User: My antibody Fv covers a surface made of a helix, neighbouring strands and loops on a putative transcriptional regulator protein from the Rhizobium/Agrobacterium group.

The target sequence is: MKPIFVQLRCKPGKTYEVADAIYKTELVSELYSTSGDWDLLLKIYIKEGDEVGRFVNEKIAAIPGIERSLTTLTFTAF

The starting design is: VH: EVQLVESGGGLVQPGGSLRLSCAASGYDIEFRRTNWVRQAPGKGLEWMGWISAAEEKAIYADSVKGRFTFSLDTSKSTAYLQMNSLRAEDTAVYYCARESPVGLFDYWGQGTLVTVSS VL: DIQMTQSPSSLSASVGDRVTITCKASQNIGGFLAWYQQKPGKAPKALIYSASRLESGVPYRFSGSGSGTDFTLTISSLQPEDFATYYCQQTYSEPYTFGQGTKVEIK

Modelled complex:
Amino acid sequence: MKPIFVQLRCKPGKTYEVADAIYKTELVSELYSTSGDWDLLLKIYIKEGDEVGRFVNEKIAAIPGIERSLTTLTFTAF
Amino acid sequence: EVQLVESGGGLVQPGGSLRLSCAASGYDIEFRRTNWVRQAPGKGLEWMGWISAAEEKAIYADSVKGRFTFSLDTSKSTAYLQMNSLRAEDTAVYYCARESPVGLFDYWGQGTLVTVSS
Amino acid sequence: DIQMTQSPSSLSASVGDRVTITCKASQNIGGFLAWYQQKPGKAPKALIYSASRLESGVPYRFSGSGSGTDFTLTISSLQPEDFATYYCQQTYSEPYTFGQGTKVEIK
């Protein structure tokens, strides 16, 4: 099964609150704090039949405290 | 309510085989790693490895690699541990545990005792 | 492999004492460290994740700190139900090794 990756930029001081909210959703398989332009990295497996854009917008990006998100689709693993 | 229940432990002779089950409920076992951890009597915790259906992968600790095999039946929400060529030092309580997105083993079964003795 | 070394291996303490347990990793693991409590005959129970974050339902007298190689679990005022064995675990890279455990006993 191929994952998607979602990177989040959080509002100042909100990264832990956003991480806790994501943790409680039970929707992600891995959750990391990262350096650089993004604050959090999520690895997510999407069920067959679910649309990626709708899933991210409704389940992830709607969490309070997020400024920006970037969704990366995957095609093959090496 | 998340719950894991191990079963299948018992007494087995050296060189024997045994299959343990880990029945999971309250979550979709397909999307989480299932870890196996054992604890010899009076000793600490030893990580044995994990299996994940979504990642299509299993990782084994060196101490059990080649002798033990993890498998899943996602339709039954059950993980299995096949143990072969058992030795006295494999005597332990065997736990399964769910891995959280941050690597915490957040839910554990009650454990099942395996005794390897002549 | 990453070795996790706990100190002390055991300690005796009274109710109300402040208890500190340390865990040292053989290499930098960032914040990928968990703490567990285990009572005799029971499965381990998660206390702390990501080095310092309390798991839901864990009393506030428990706290974790540290990053990199040196980590600490603190119980600010020991209660009767806290007499147990405590384990640290790194989850930075496989194998996900545990410390050897710290047994906290009644003095």

How do they fit together?

Reply: The target's helix presents Tyr16, Asp20 and Tyr23. Its strands carry Ser29 through Tyr32 and Lys43, and its loops add Met1, Glu26, Val28, Tyr45 and Lys47. Numbering is sequential along each chain, with no antibody scheme applied.

The heavy chain's CDR-H3 lies against target Tyr23 and the stretch from Val28 to Leu31, while CDR-H1 and CDR-H2 cover target Met1 and Tyr45. Heavy-chain arginines pair with target Glu26 and Glu30, and the light chain reaches target Tyr16, Tyr23 and Tyr32. All structures and binding outcomes here are computed, not measured.

User: Characterise the effect of heavy Arg98Lys on binding.

Reply: Very unfavourable: predicted binding suffers greatly. Heavy Arg98, at the base of CDR-H3, forms a salt bridge with target Glu26, and lysine keeps it, so the contacts do not explain the loss. Arginine's broader, multidentate tip may support the loop in a way lysine cannot. The starting sequence remains the working design.

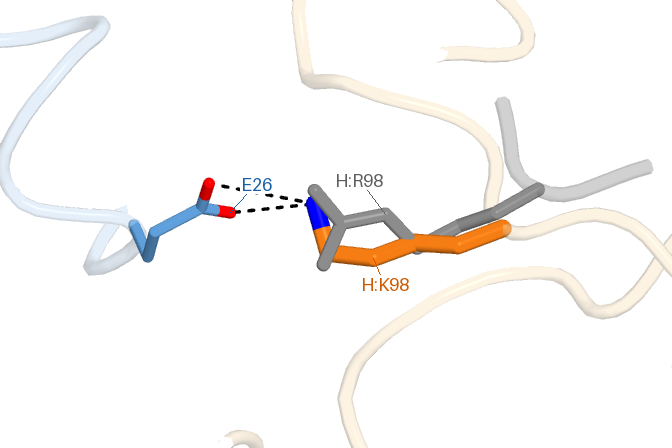
Heavy Arg98Lys is shown beside target Glu26, with the old side chain gray, the new one orange and the target blue. Throughout, dashed lines are the polar contacts of just the one model drawn; only those that persist from model to model count as bonds in the text.

User: Does light Glu55Leu/Thr91Val hurt or help?

Reply: It is predicted to help. Light Glu55 in CDR-L2 hydrogen bonds to target Tyr23, whereas leucine only grazes it. That tyrosine gains a hydrogen bond from heavy Asp106 and loses its packing with heavy Pro101. Light position 91, in CDR-L3, has no lasting target contact as either residue. The change of partners at target Tyr23 may be favourable, but neither mutation can be credited alone. Both enter the working design.

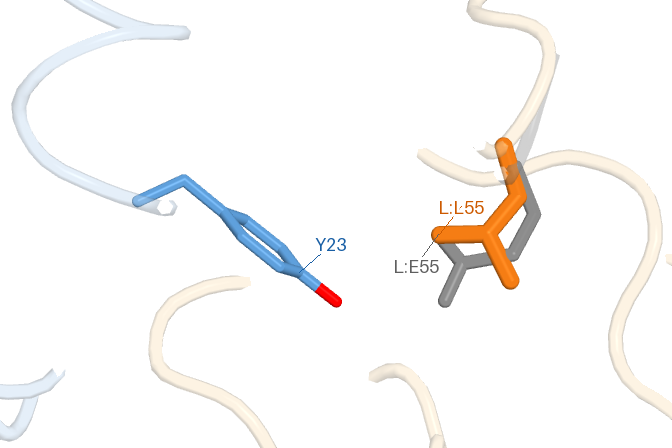
Light Glu55Leu is shown with target Tyr23.

User: What does heavy Glu55Arg do to the strength of the complex?

Reply: It weakens the modelled complex severely. Heavy Glu55 in CDR-H2 forms a salt bridge with target Lys43 and rests against target Tyr45, although it also lies near the like charge of target Glu30. The arginine design cannot be placed reliably on the target, so its contacts are unknown. A longer, positive side chain beside target Lys43 is a plausible problem. The glutamate stays.

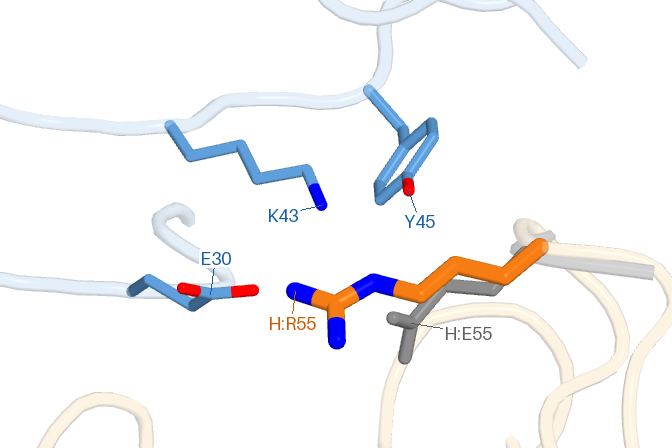
Heavy Glu55Arg is laid onto the earlier design's pose, with target Glu30, Lys43 and Tyr45.

User: With heavy Val102Ser, does the binder become less sticky toward the target?

Reply: Yes, it is predicted to be less sticky. Heavy Val102 in CDR-H3 nestles against target Tyr23 and Leu31, while serine merely brushes Tyr23. The hydrogen bond from heavy Asp106 to that tyrosine also goes, as does a backbone hydrogen bond between heavy Ala54 and target Met1. A small polar group probably covers this hydrophobic patch poorly, and valine is retained.

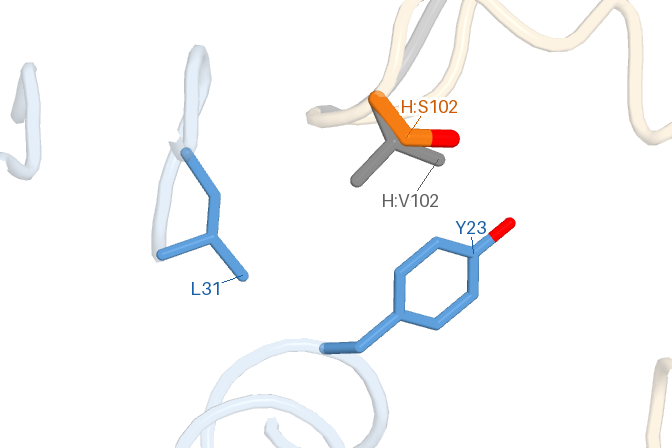
Heavy Val102Ser is shown with target Tyr23 and Leu31.

User: What consequence does light Arg53Tyr have for binding?

Reply: Essentially none; predicted binding is about the same. At this CDR-L2 position, arginine and tyrosine both lie against target Tyr16. Each offers a flat surface to an aromatic ring, which suggests that the charge matters little. The working design keeps arginine.

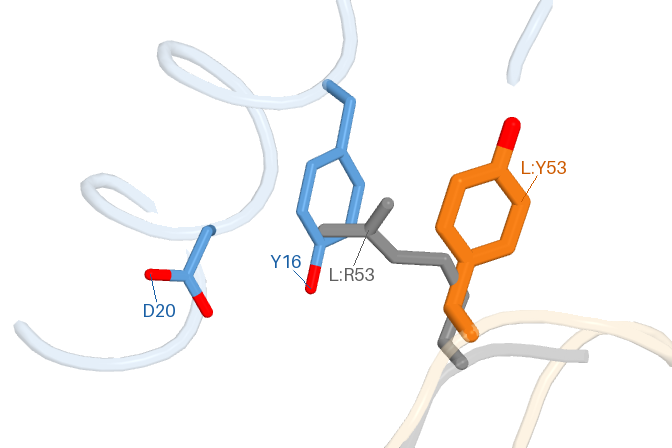
Light Arg53Tyr is shown with target Tyr16 and Asp20.

User: Does heavy Leu104Pro give better affinity than the working design has?

Reply: No, the expected affinity is about equal. Heavy Leu104 in CDR-H3 only skims target Tyr23, and proline makes no persistent target contact. There seems to be little to lose here, and the loop apparently tolerates proline's restricted backbone. The mutation is not carried forward.

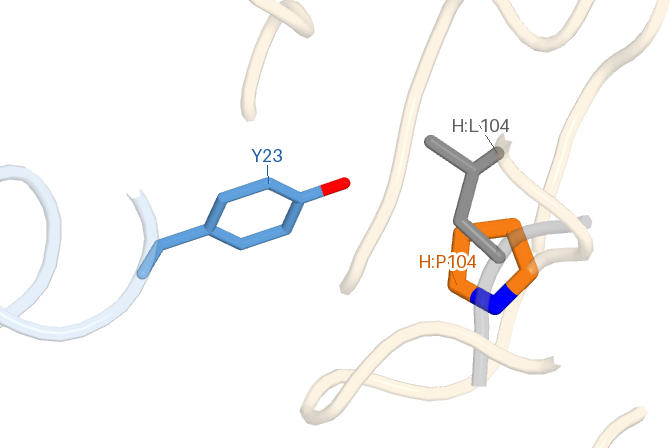
Heavy Leu104Pro is shown with target Tyr23.

User: How would you characterise the effect of heavy Glu99Gln?

Reply: Favourable: predicted binding improves. Neither residue at this CDR-H3 position holds a contact with the target, so direct contacts offer no explanation. Glutamine keeps roughly the same shape while removing a negative charge, which might suit a surface bearing target Asp20, Glu26 and Glu30, or might settle the loop itself. Heavy Gln99 joins the working design.

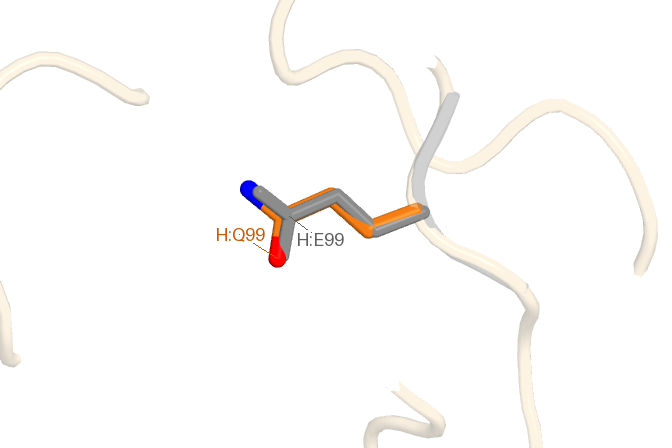
Heavy Glu99Gln is shown with no target residue near enough to be drawn.

User: Say whether heavy Ser100Asn hurts or helps.

Reply: It hurts predicted binding. Heavy Ser100 in CDR-H3 sits against target Tyr23, and asparagine keeps that contact while adding a hydrogen bond. However, heavy Val102 no longer packs against the tyrosine. Heavy Phe31 also loses its backbone hydrogen bond to target Ser29, while heavy Arg32 gains one to the backbone of target Val28. The larger residue may disturb nearby packing by more than its new bond repays. Serine stays.

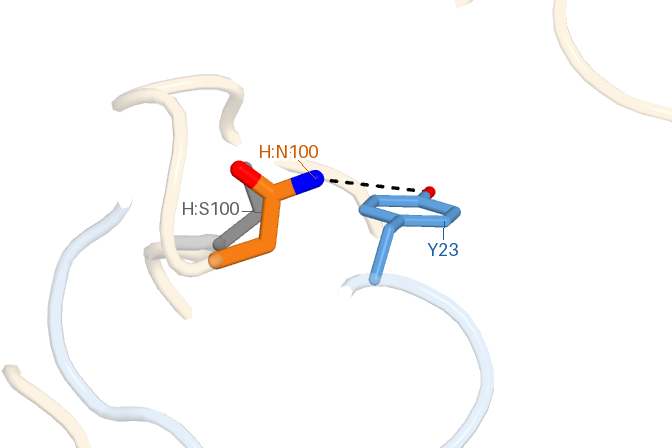
Heavy Ser100Asn is shown with target Tyr23.

User: What does heavy Phe31Tyr do to the strength of the complex?

Reply: Nothing notable in the prediction. Either ring at this CDR-H1 position lies against target Met1, Tyr45 and Lys47, and the backbone hydrogen bond to target Ser29 persists. The shared aromatic ring appears to do the work, with the hydroxyl finding no new target partner. Phenylalanine remains in the working design.

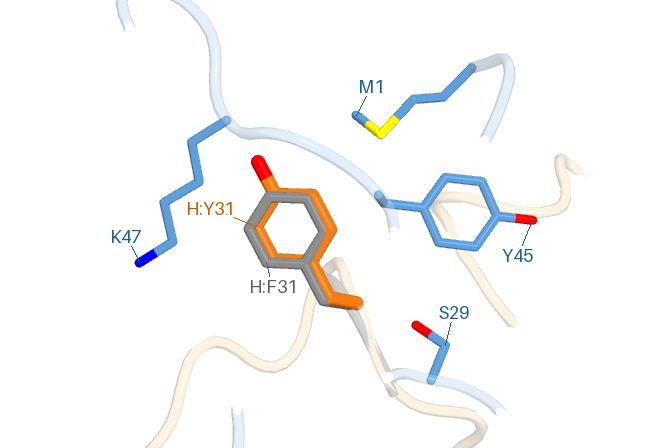
Heavy Phe31Tyr is shown with target Met1, Ser29, Tyr45 and Lys47.

User: Is the binder less sticky with heavy Glu30Ile/Ala54Ile?

Reply: Yes, less sticky as modelled. In CDR-H1, heavy Glu30 has a glancing contact with target Met1 that isoleucine does not maintain. In CDR-H2, heavy Ala54 touches target Tyr45 and shares a backbone hydrogen bond with target Met1; isoleucine packs against both but loses the bond.

Elsewhere, the salt bridges from heavy Asp28 to target Lys47 and from heavy Glu55 to target Lys43 disappear, along with the bond from heavy Phe31 to target Ser29. In exchange, heavy Arg32 bonds to the backbone of target Val28, and light Tyr49 bonds to target Asp20 and meets target Tyr23. This looks like an unprofitable rearrangement, though it cannot be assigned to either mutation. Neither is kept.

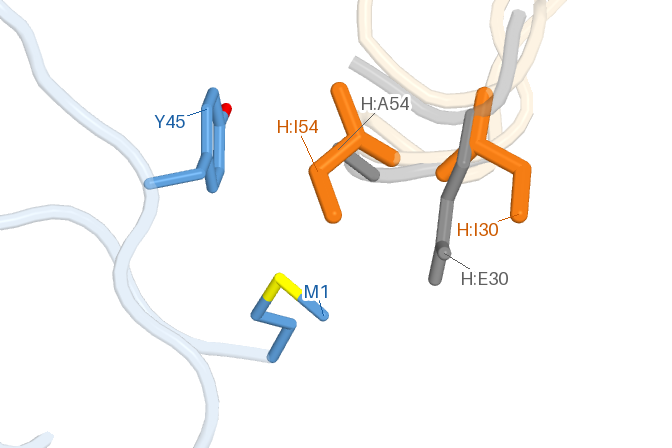
Heavy Glu30Ile/Ala54Ile is shown with target Met1 and Tyr45.

User: What consequence does heavy Ala54Met have?

Reply: Predicted binding is essentially unchanged. Methionine gives up alanine's backbone bond to target Met1, keeps the contact with target Tyr45 and reaches target Ser29. Heavy Arg32 trades its salt bridge with target Glu26 for a hydrogen bond to the backbone of target Val28. The links from heavy Phe31 to target Ser29 and from heavy Glu55 to target Lys43 are lost too. The new packing may compensate, and the result suggests that none of these polar contacts is indispensable. Alanine stays.

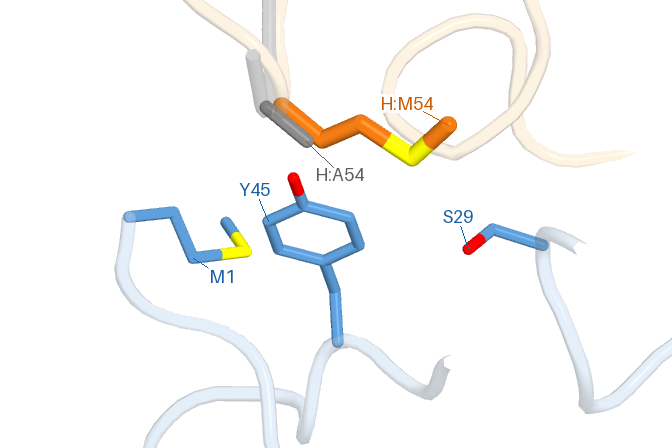
Heavy Ala54Met is shown with target Met1, Ser29 and Tyr45.

User: Does heavy Leu104Lys/light Tyr49His give better affinity than the working design has?

Reply: No, the computed affinity is poorer. Where heavy Leu104 hardly reaches target Tyr23, lysine lies against it and forms a hydrogen bond, and heavy Pro101 regains contact with that ring. In the framework, light Tyr49 has a faint contact with target Asp20 that histidine lacks. These mostly added contacts do not account for the decline. Partly burying a charge or losing the tyrosine's support could be responsible, but the effects are not separated. Both mutations are left out.

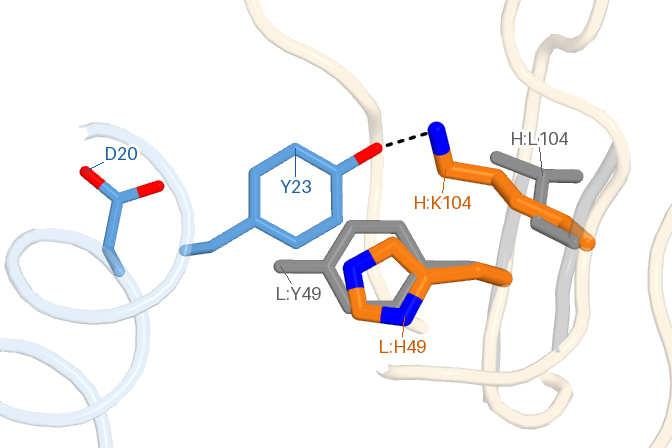
Heavy Leu104Lys/light Tyr49His is shown with target Asp20 and Tyr23.

User: Characterise the effect of heavy Pro101Ile.

Reply: Strongly unfavourable: binding is predicted to suffer badly. Heavy Pro101 in CDR-H3 fits against target Val28, Ser29 and Glu30 and shares a backbone hydrogen bond with target Leu31. Isoleucine preserves all this and adds packing with target Ile22, Tyr23 and Leu31. Heavy Phe31 loses its bond to target Ser29, while heavy Arg32 gains one to the backbone of target Val28. Since the broader contact does not pay, proline's compact ring and fixed backbone may be what matters. Proline is retained.

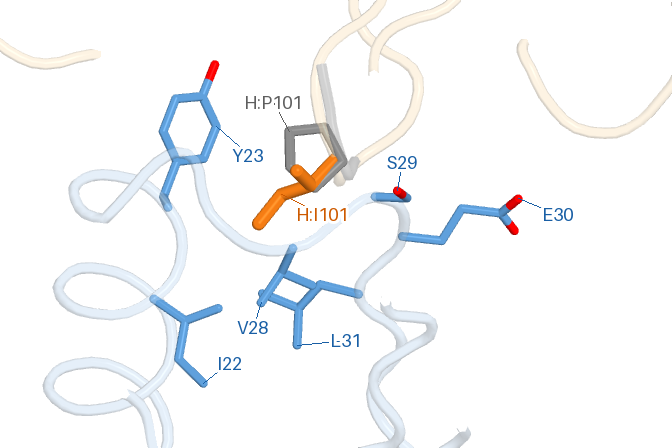
Heavy Pro101Ile is shown with target Ile22, Tyr23 and Val28 through Leu31.

User: Does heavy Arg32Pro/Val102Leu help or hurt?

Reply: It hurts predicted binding a great deal. Heavy Arg32 in CDR-H1 forms a salt bridge with target Glu26, whereas proline has no stable target contact, and neighbouring heavy Phe31 loses its bond to target Ser29. Leucine at heavy 102 covers target Tyr23 and Leu31 as valine does. Proline removes both a charge and a backbone hydrogen-bond donor and could distort CDR-H1, but leucine's extra bulk may also contribute. The working design takes neither.

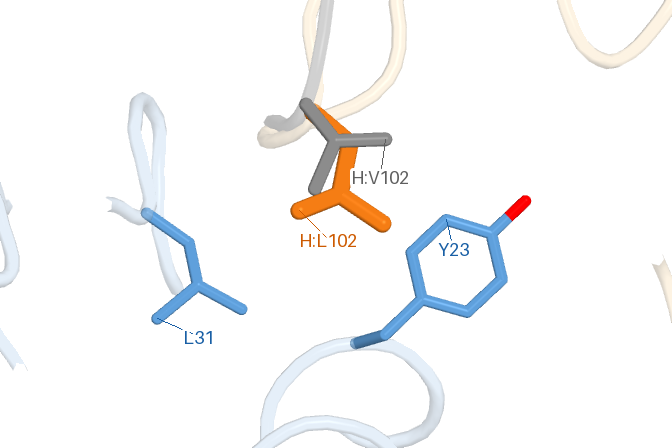
Heavy Val102Leu is shown with target Tyr23 and Leu31.

User: What does heavy Pro101His do to the strength of the complex?

Reply: It is predicted to weaken it sharply. Proline lies along target Val28 to Glu30 and bonds to the backbone of target Leu31, but the histidine design yields no trustworthy arrangement to compare. As with isoleucine, a bulkier residue lacking proline's constraint may fit this strand poorly. Proline stays.

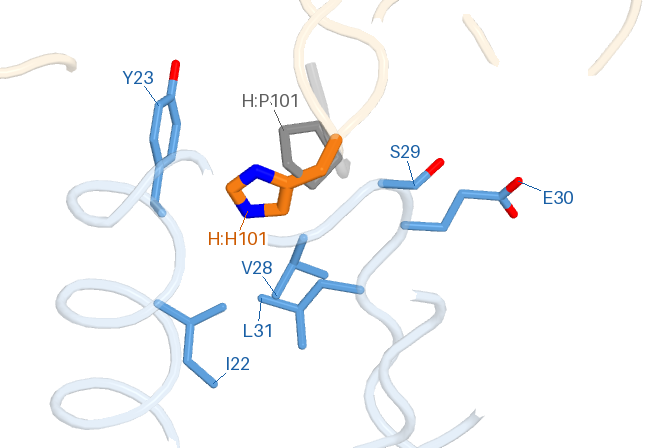
Heavy Pro101His is shown with target Ile22, Tyr23 and Val28 through Leu31.

User: Which design is best overall, and what does this target want from a binder?

Reply: The best carries light Glu55Leu/Thr91Val and heavy Glu99Gln. It is predicted to bind far better than the start, with moderate confidence in the modelled interface.

Its sequence is: VH: EVQLVESGGGLVQPGGSLRLSCAASGYDIEFRRTNWVRQAPGKGLEWMGWISAAEEKAIYADSVKGRFTFSLDTSKSTAYLQMNSLRAEDTAVYYCARQSPVGLFDYWGQGTLVTVSS VL: DIQMTQSPSSLSASVGDRVTITCKASQNIGGFLAWYQQKPGKAPKALIYSASRLLSGVPYRFSGSGSGTDFTLTISSLQPEDFATYYCQQVYSEPYTFGQGTKVEIK

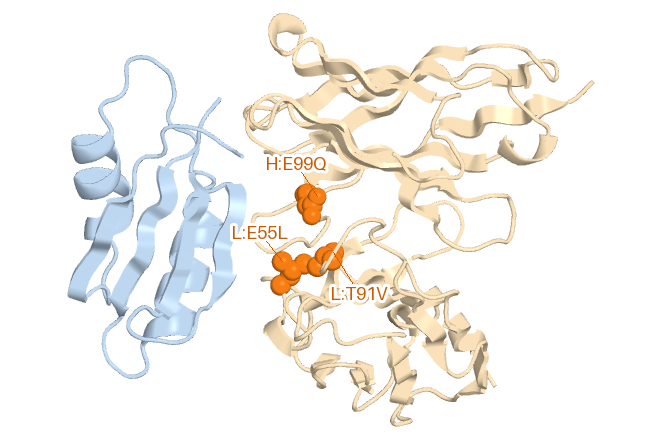
The whole final complex is shown with the target pale blue, the binder pale orange and the side chains that differ from the start as orange spheres.

The predictions favour a CDR-H3 fitted closely to target Tyr23 and the Val28 to Leu31 stretch: a small serine at heavy 100, proline at heavy 101 and hydrophobic valine at heavy 102, with heavy Asp106 hydrogen bonding to the tyrosine. Around that core, they favour arginine at heavy 98 facing target Glu26, probably arginine at heavy 32 too, and glutamate at heavy 55 near target Lys43. Either phenylalanine or tyrosine serves at heavy 31 against target Met1, Tyr45 and Lys47. They also prefer neutral glutamine to glutamate at heavy 99, and the pairing of leucine at light 55 with valine at light 91.

Light Arg53Tyr, heavy Leu104Pro and heavy Ala54Met are tolerated without predicted gain. The predictions argue against lysine at heavy 98, charge reversal at heavy 55, added bulk at heavy 100 or 101 and a small polar residue at heavy 102, even where the replacement keeps or adds contacts.